The target was ApaG, a bacterial Co2+/Mg2+ efflux protein.

Target sequence: MNNVEIISNIIYLENQSDPSLPLHMFSYNIEIENKLDDSIQLLNRHWEITDGNGVMNIVNGKGVVGLQPIIEQNEKFSYSSFCPIPTEFGIMNGWYEMKTSSGMSFKANIPTINLFTPTSKKN

Starting nanobody, numbered sequentially along the chain: QVQLQESGGGLVQAGGSLRLSCAASGSDLSGFLMGWYRQAPGKQRELVAVIYLRPTIYADSVKGRFTISRDNAKNTVYLQMDSLRPEDTAVYYCNAESPLGTEDDYWGQGTQVTVSS

Predicted starting complex, target first:
């Protein structure tokens, strides 16, 4: 039962991209809402980023944006970050490793994020 | 082991300038996404600027006033802060994140910037 709601928003940053490198820059915003009856702490993040050539890169990191936020019951935490890929298409999958104040550890899955440049969306 | 050390913070009058430096050791960071974040008391940490290869990204609140740059030969990233305002007062943190590897992101200990009116 997943009572941690995660919403993502993705934006292609055309002016911060350079196809000749190649480089396609995306900005993503994550909003996490705690609907559990307990406070939670975000401890680690895990991302699997697959580009249009099928190359997958894994990110394992402590916290998000240099923080391990504690999210109280019915509160939200939001942050933004960036994902550069060398192709016009990619996929981000991942999860956060969380711990309740009562000591229970769990994974909060992140809905799949599709990375499309405006050109790749025409296909 | 990658370590980041910020420097260049301090007290400055409104309208003044400061240049922050973030020196990296332990690995060549030329392929990393490098950034500056800031955190004022009682607020969440917020993005200030990011540089990856050549492209740069700025928070709306600092566009036109701040400039991020990097010197890969010195393994150092800079934040030039001009036209400073009291609301720019915060601890500024340097960040390095590998977009292509499995490495953790790296954070400095922070440098205080205080802008007096």
């Amino acid at each position: 039962m997943n009572n941690v709601e995660i919403i993502s928003n993705i934006i292609y940053l055309e002016n911060q991209s350079d196809p000749s490198l190649p480089l396609h820059m995306f900005s993503y915003n994550i909003e996490i809402e705690n609907k559990l009856d307990d406070s939670i702490q975000l401890l680690n993040r895990h991302w699997e980023i697959t580009d249009g050539n099928g190359v997958m890169n894994i990110v394992n990191g402590k916290g998000v944006v240099g923080l391990q936020p504690i999210i109280e019951q019915n509160e939200k935490f939001s942050y933004s970050s960036f994902c550069p890929i060398p192709t016009e298409f990619g996929i981000m999958n991942g999860w956060y490793e969380m711990k309740t104040s009562s000591g229970m550890s769990f994974k909060a899955n992140i809905p799949t994020i599709n990375l499309f440049t405006p050109t790749s969306k025409k296909n | 082991q990658v370590q980041l050390q910020e420097s260049g913070g301090g007290l400055v009058q409104a309208g003044g300038s400061l240049r922050l430096s973030c020196a990296a050791s332990g690995s060549d960071l030329s392929g990393f996404l490098m950034g500056w974040y800031r955190q004022a008391p009682g607020k969440q940490r917020e993005l200030v600027a990011v540089i990856y290869l050549r492209p740069t990204i700025y928070a709306d609140s600092v566009k036109g006033r701040f400039t991020i740059s990097r010197d890969n030969a010195k393994n150092t990233v800079y934040l030039q802060m001009d036209s400073l305002r009291p609301e720019d007062t915060a601890v500024y943190y340097c960040n390095a994140e590998s977009p292509l590897g499995t490495e953790d992101d790296y954070w400095g200990q922070g440098t205080q910037v205080t802008v007096s009116s």

All structures and binding effects described here were computed, and none was measured.

The E103G swap in CDR3 was predicted to be neutral. The binder's Glu103 had only grazed target Asn60, and glycine lay loosely along the target strand from Ile58 to Gly61. The acidic side chain apparently contributed little, and the starting design remained the current lead.

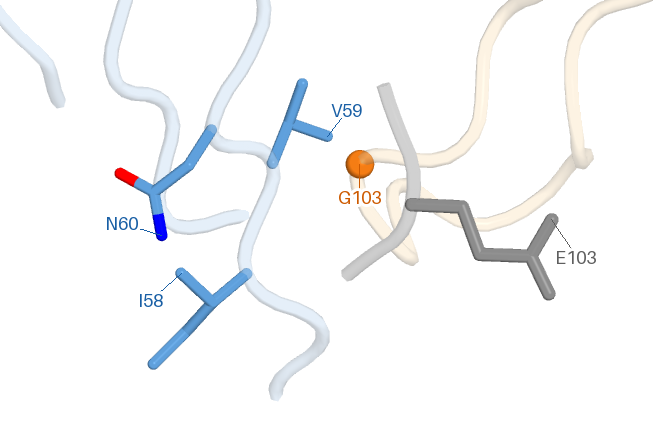
E103G near target Ile58, Val59 and Asn60, with the old side chain in gray, the new one in orange and target residues in blue. Only one of the repeated predictions is pictured each time, with dashes for its possible hydrogen bonds; the text follows the consensus of the predictions, so the two can differ.

The mutant carrying L53Q and S98A was predicted to bind worse. In the binder, Leu53 of CDR2 had brushed target Leu21, while Ser98 of CDR3 had no stable partner. The mutant could not be placed reliably on the target, and the sparse original contacts did not explain the loss.

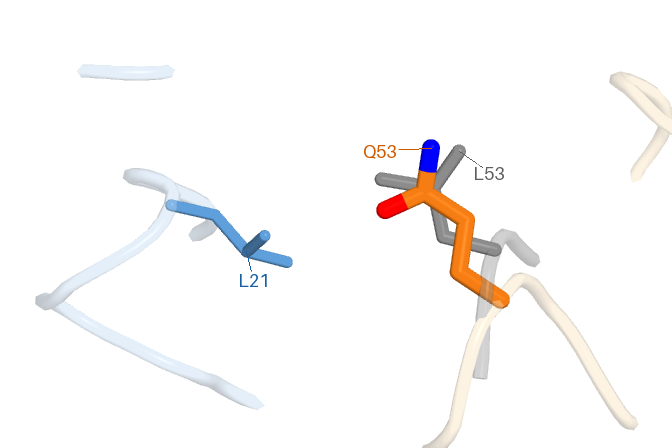
L53Q beside target Leu21.

G101R left predicted binding essentially unchanged. Like the glycine it replaced, the arginine made only marginal contact with target Ile58 and Val59. Elsewhere, binder Leu33 came to rest against target Met25, but the swap was not kept.

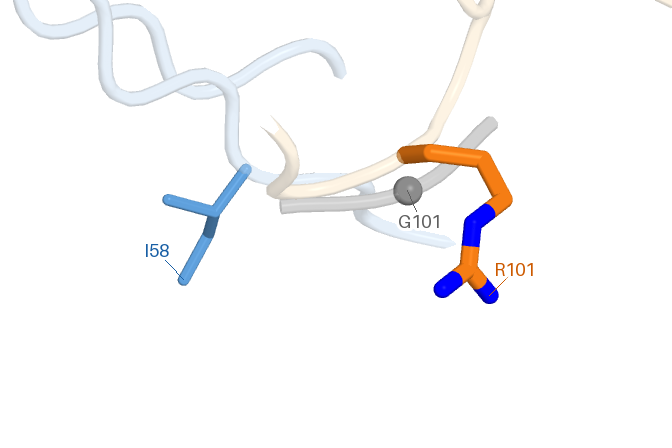
G101R beside target Ile58.

Combining S98N with G101R also came out level in the prediction. Binder Asn98 found no steady partner, but Arg101 now packed against target Ile49 and Val59 and hydrogen-bonded to the backbone of Phe82. Binder Asp104 gained a salt bridge to target Arg45, along with contacts to Gly61 and the Lys62 backbone. A richer set of modelled contacts thus did not guarantee a better design.

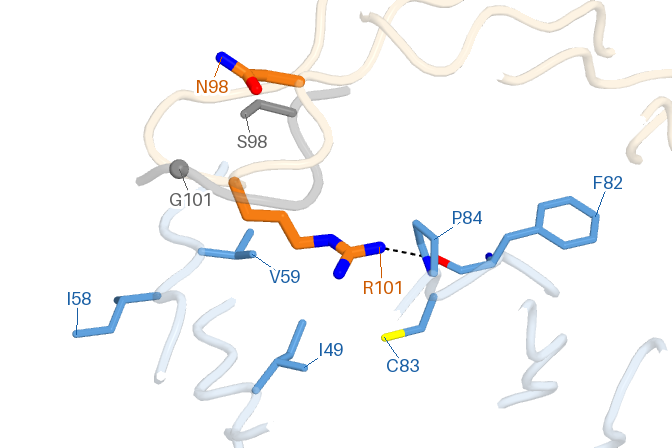
G101R and S98N with target Ile49, Ile58, Val59, Phe82, Cys83 and Pro84.

L100K with T102N was predicted to be neutral. Binder residue 100 skimmed target Asn57 as either leucine or lysine, while Asn102 touched target Ile58 more lightly than threonine had. This stretch of CDR3 seemed to tolerate polar side chains.

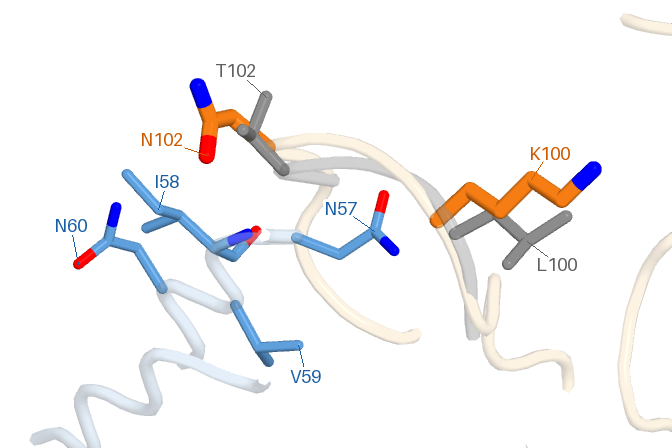
T102N and L100K along target Asn57, Ile58, Val59 and Asn60.

The L33F and I57V mutant came out behind in the prediction and had no dependable bound pose. Binder Leu33, in CDR1, had sat at the edge of target Phe82 and Pro84, and Ile57, in CDR2, had packed against target Leu13, Gln16 and Phe82. The larger ring may have crowded this surface, or the shorter valine may have covered it less well.

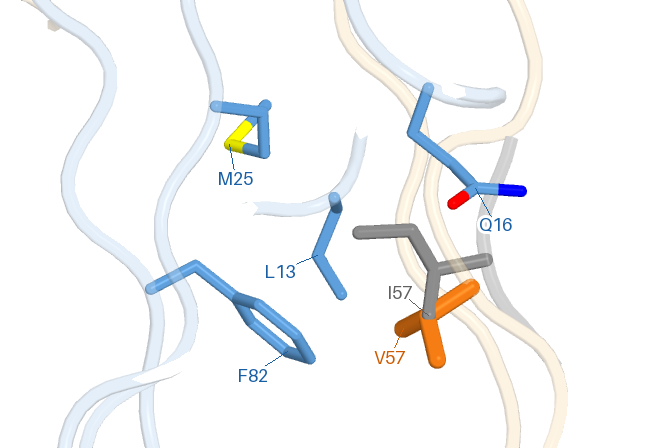
I57V, with the mutant laid onto the earlier design's pose, near target Leu13, Gln16, Met25 and Phe82.

Y52V with D105S was predicted to impair binding severely, and no convincing pose emerged. The binder's Tyr52 in CDR2 had covered a nonpolar patch formed by target Leu23, Met25 and Pro84, and its Asp105 in CDR3 had formed a salt bridge with target Arg45. Valine lacks the ring's reach and serine lacks the charge, so two anchors were probably weakened at once.

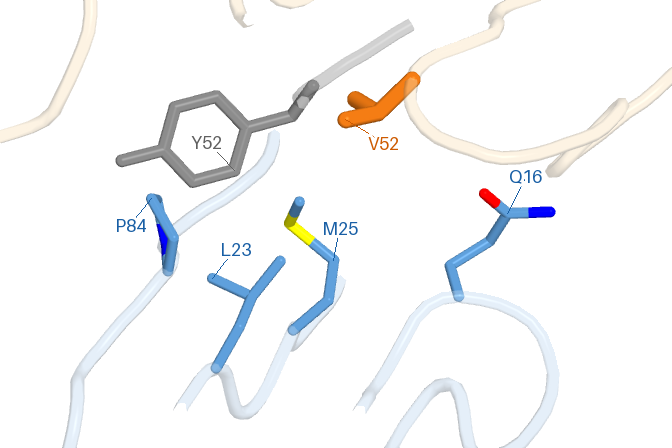
Y52V with target Gln16, Leu23, Met25 and Pro84.

The V50N and T102Y swaps were together predicted to be deleterious, again leaving the pose uncertain. Binder Val50, in CDR2, had rested on target Phe82, and Thr102 on target Ile58. Either a polar amide against the phenyl ring or a bulky tyrosine beside the strand could have been responsible.

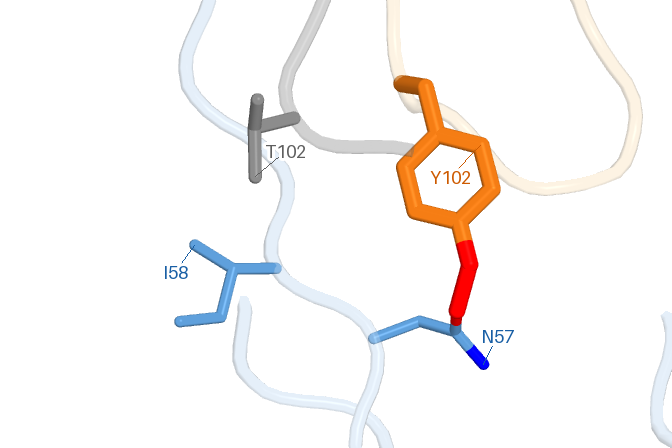
T102Y near target Asn57 and Ile58.

P55A was predicted to improve binding and became the current lead. In CDR2, the binder's proline had packed against target Gln16 and Leu23, whereas alanine retained only Gln16. The contacts therefore did not account for the gain. Proline restricts the backbone, and removing it may have let the loop settle more comfortably.

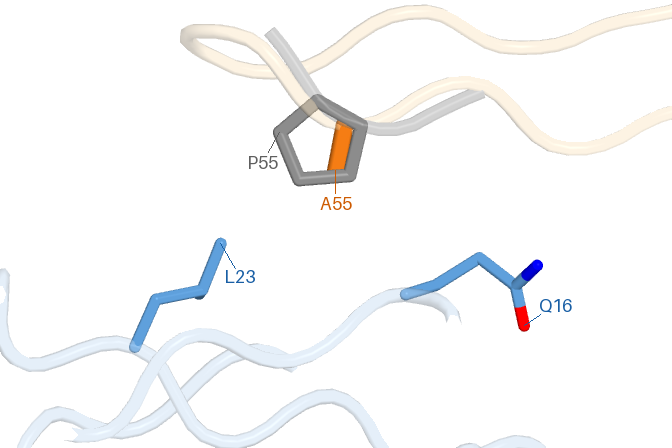
P55A beside target Gln16 and Leu23.

Adding L100S and D104K to the current lead made no appreciable difference to predicted binding. Binder Ser100 sat closer to target Asn57, and Lys104, like the aspartate before it, hardly reached target Asn60. Contacts from binder Arg45 to target Leu67 and from binder Ala55 to target Gln16 disappeared. That a charge reversal was tolerated suggested that position 104 was peripheral.

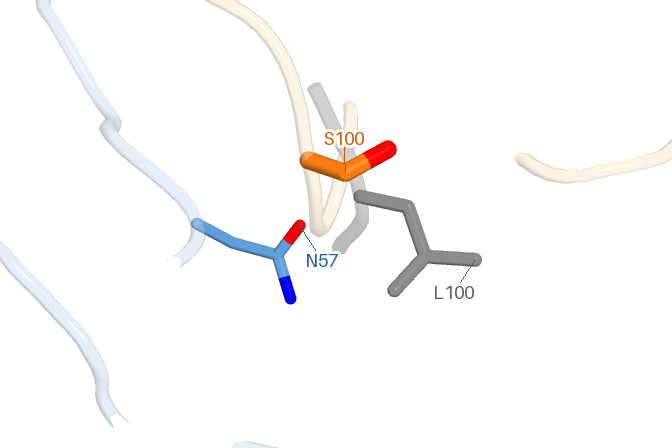
L100S beside target Asn57.

The Y52F and T102I mutant was predicted to bind worse than the current lead. Binder Phe52 still covered target Leu23, Met25 and Pro84, and Ile102 grazed target Ile58 just as threonine did in the lead. Both swaps removed a hydroxyl group, but the contacts offered no explanation for the decline.

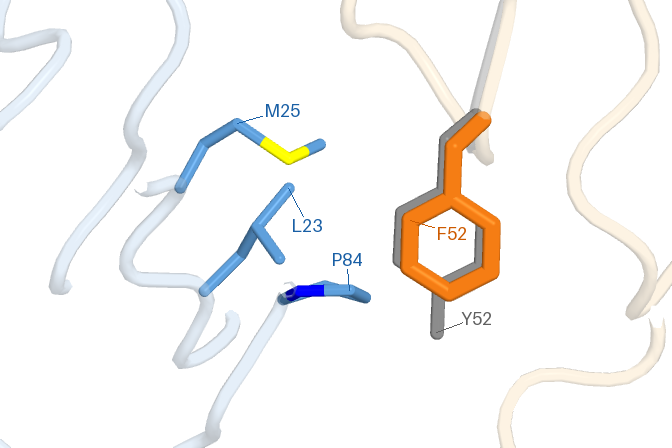
Y52F against target Leu23, Met25 and Pro84.

Y52W with T56N fell far behind in the prediction and gave no trustworthy pose. The binder's Thr56 had only brushed target Gln16, whereas Tyr52 was well seated on Leu23, Met25 and Pro84. A poor fit of the larger indole ring was therefore plausible, although the swaps were not tested separately.

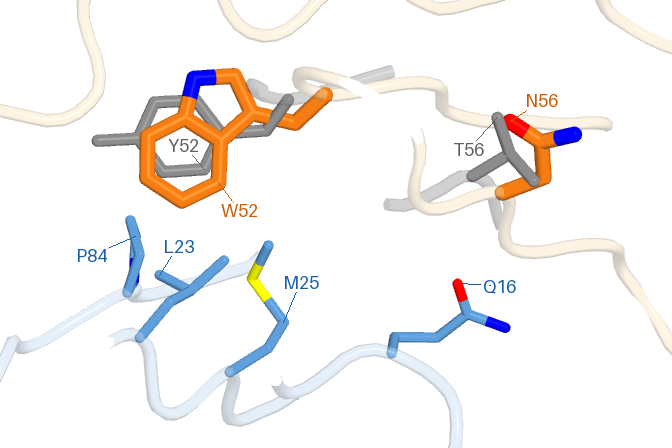
Y52W and T56N with target Gln16, Leu23, Met25 and Pro84.

L33Q and T56R were jointly predicted to be neutral. Binder Gln33 traded leucine's packing on target Pro84 for light contact with Met25, Phe82 and Pro84. The backbone of binder Arg56 hydrogen-bonded to target Gln16, and binder Leu53 met target Leu23. These small losses and gains may have cancelled.

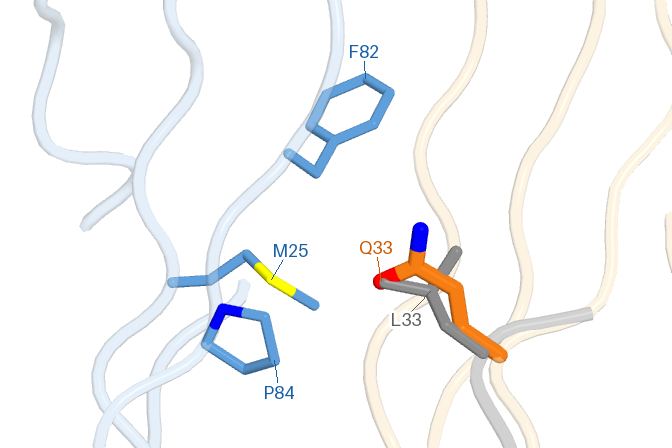
L33Q near target Met25, Phe82 and Pro84.

I57M with L100Y was predicted to impair binding. Binder Met57 kept the isoleucine's contacts with target Gln16, Met25 and Phe82 and added Leu13, while Tyr100 packed more fully on target Asn57. No lost contact explained the result, though a flexible methionine can cost more to immobilize than a branched isoleucine.

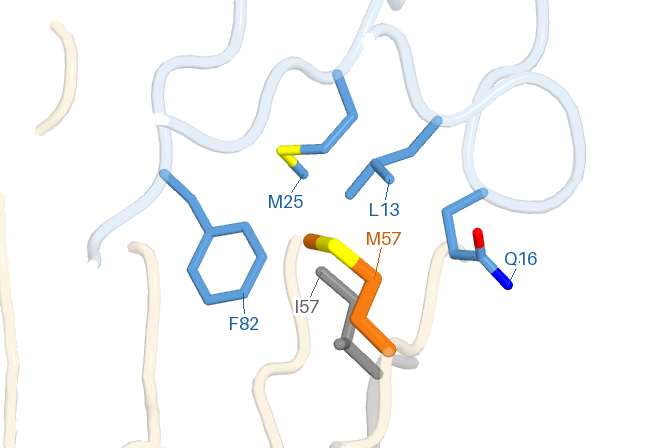
I57M among target Leu13, Gln16, Met25 and Phe82.

The T102W and D105Q mutant came out behind in the prediction. Binder Trp102 made no stable contact, and Gln105 lay against target Arg45 without the charge needed for a salt bridge. The binder's own Arg45, in the framework, also lost target Leu67. The missing ion pair was a likely contributor, but the tryptophan could not be excluded.

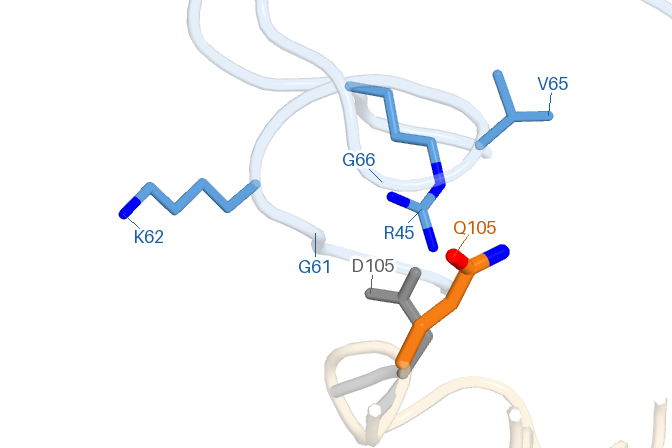
D105Q with target Arg45, Gly61, Lys62, Val65 and Gly66.

P99L with E103G was predicted to be beneficial, and both swaps entered the current lead. Binder Leu99 packed on target Pro84 as proline had, while Gly103 approached target Ile58, Val59 and Asn60, where glutamate had held no steady contact. Binder Gly101 gained a backbone-to-backbone hydrogen bond with target Ile58, suggesting that a more flexible CDR3 could align with the strand. E103G alone had been neutral in the starting design, so the gain may have depended on Leu99 or on the combination.

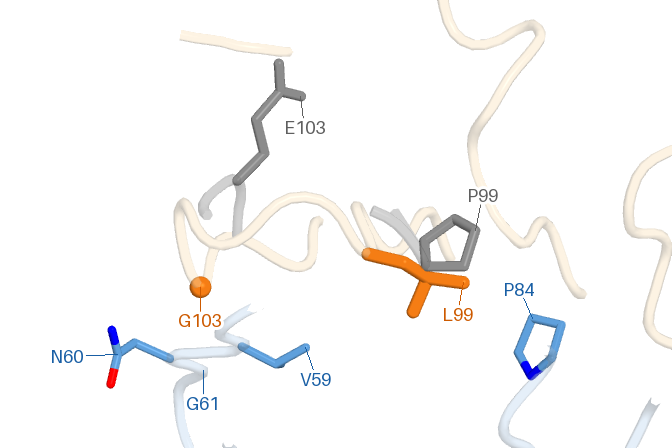
P99L and E103G with target Val59, Asn60, Gly61 and Pro84.

The mutant with S98R and L100K was predicted to bind better and became the current lead. Binder Arg98, like serine, had no lasting partner, and Lys100 only skimmed target Asn57, although binder Thr102 now packed on target Ile58. Any effect of the new side chains was probably indirect, through loop shape or overall charge, and neither could be credited alone.

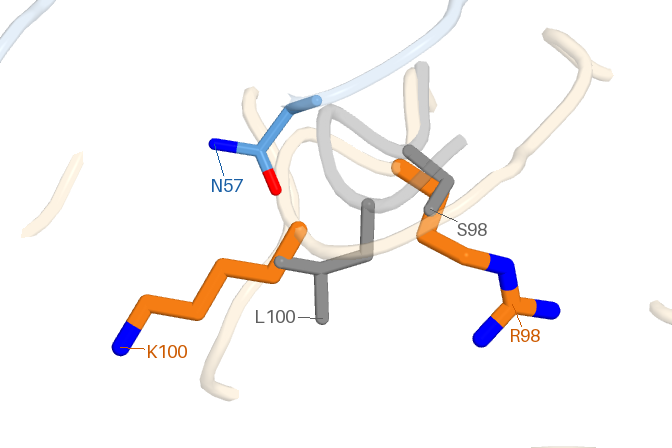
L100K and S98R near target Asn57.

D104Q was predicted to leave binding about the same and was not adopted. Aspartate and glutamine both made only glancing contact with target Asn60, further evidence that this binder position did not need a negative charge.

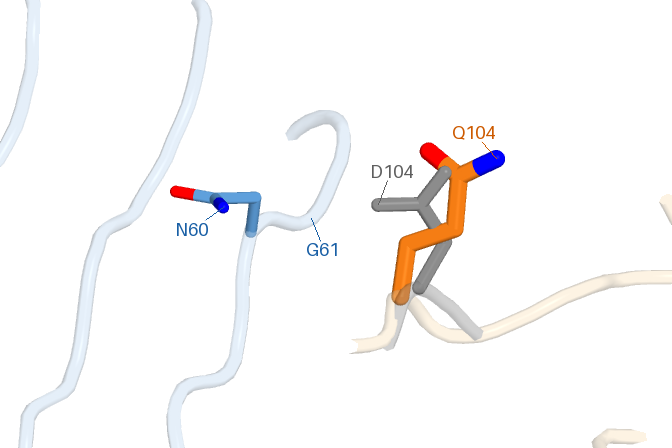
D104Q near target Asn60 and Gly61.

G101S with D105F was predicted to be strongly deleterious. Binder Phe105 packed on target Val65 and Gly66 but gave up the salt bridge to target Arg45. CDR3 also rearranged its contacts: Ser101 formed backbone hydrogen bonds with target Ile58 and Asn60, Gly103 lost its own bonds to those residues, and Thr102 left Ile58. New contacts from binder Lys100 to target Asn57 and from the Gly103 backbone to target Arg45 evidently did not compensate. The lost charge, the altered strand pairing or both may have been at fault.

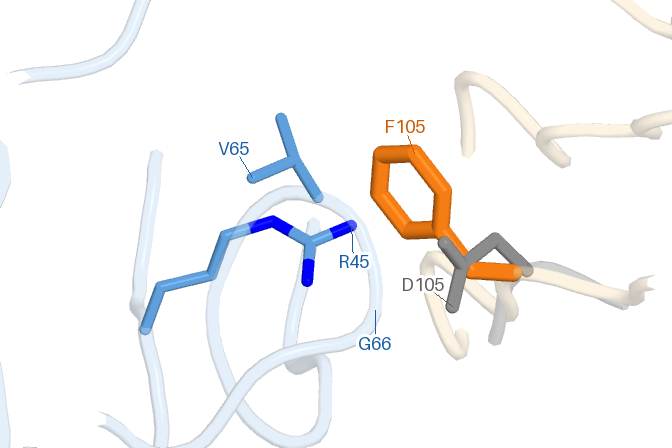
D105F, with the old binder laid onto the new pose, near target Arg45, Val65 and Gly66.

The best design carried P55A, S98R, P99L, L100K and E103G. It was predicted to bind far better than the starting nanobody, and its interface was modelled with confidence.

Final sequence: QVQLQESGGGLVQAGGSLRLSCAASGSDLSGFLMGWYRQAPGKQRELVAVIYLRATIYADSVKGRFTISRDNAKNTVYLQMDSLRPEDTAVYYCNAERLKGTGDDYWGQGTQVTVSS

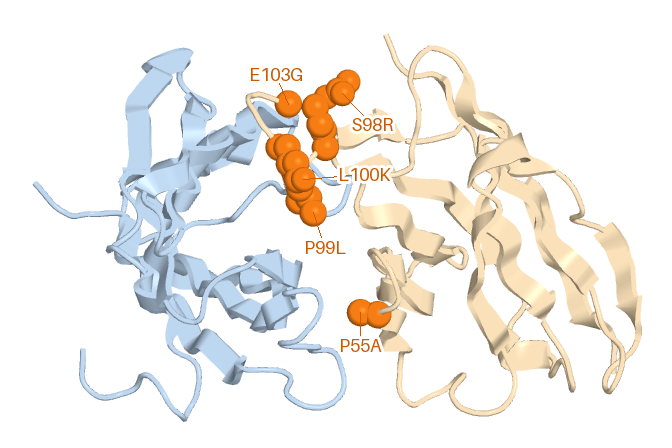
The whole final complex, with the target in pale blue, the binder in pale orange and the side chains that differ from the start as orange spheres.

Taken together, the predictions favored a binder that covered the target's nonpolar surface with closely fitting side chains. Binder Leu47, Val50 and Ile57 met target Phe82, Tyr52 spanned Leu23 and Pro84, and Leu33 and Leu99 also rested on Pro84. Binder Leu53 lay on target Leu21, and Trp107 on Val65 and Gly66. Salt bridges from binder Arg54 to target Asp18 and from binder Asp105 to target Arg45 completed these side-chain anchors. Alanine was preferred to proline at binder position 55, and the best CDR3 used Gly101 and Gly103 to pair its backbone with target Ile58 and Asn60. Positions 98 and 100 accepted basic residues, and 104 tolerated varied charges.

The predictions argued against replacing binder Tyr52, Ile57 or Asp105, and against large or hydrophobic residues at position 102. Every such mutant came out behind, although each carried a second swap, so these cautions rested on recurring patterns rather than isolated effects.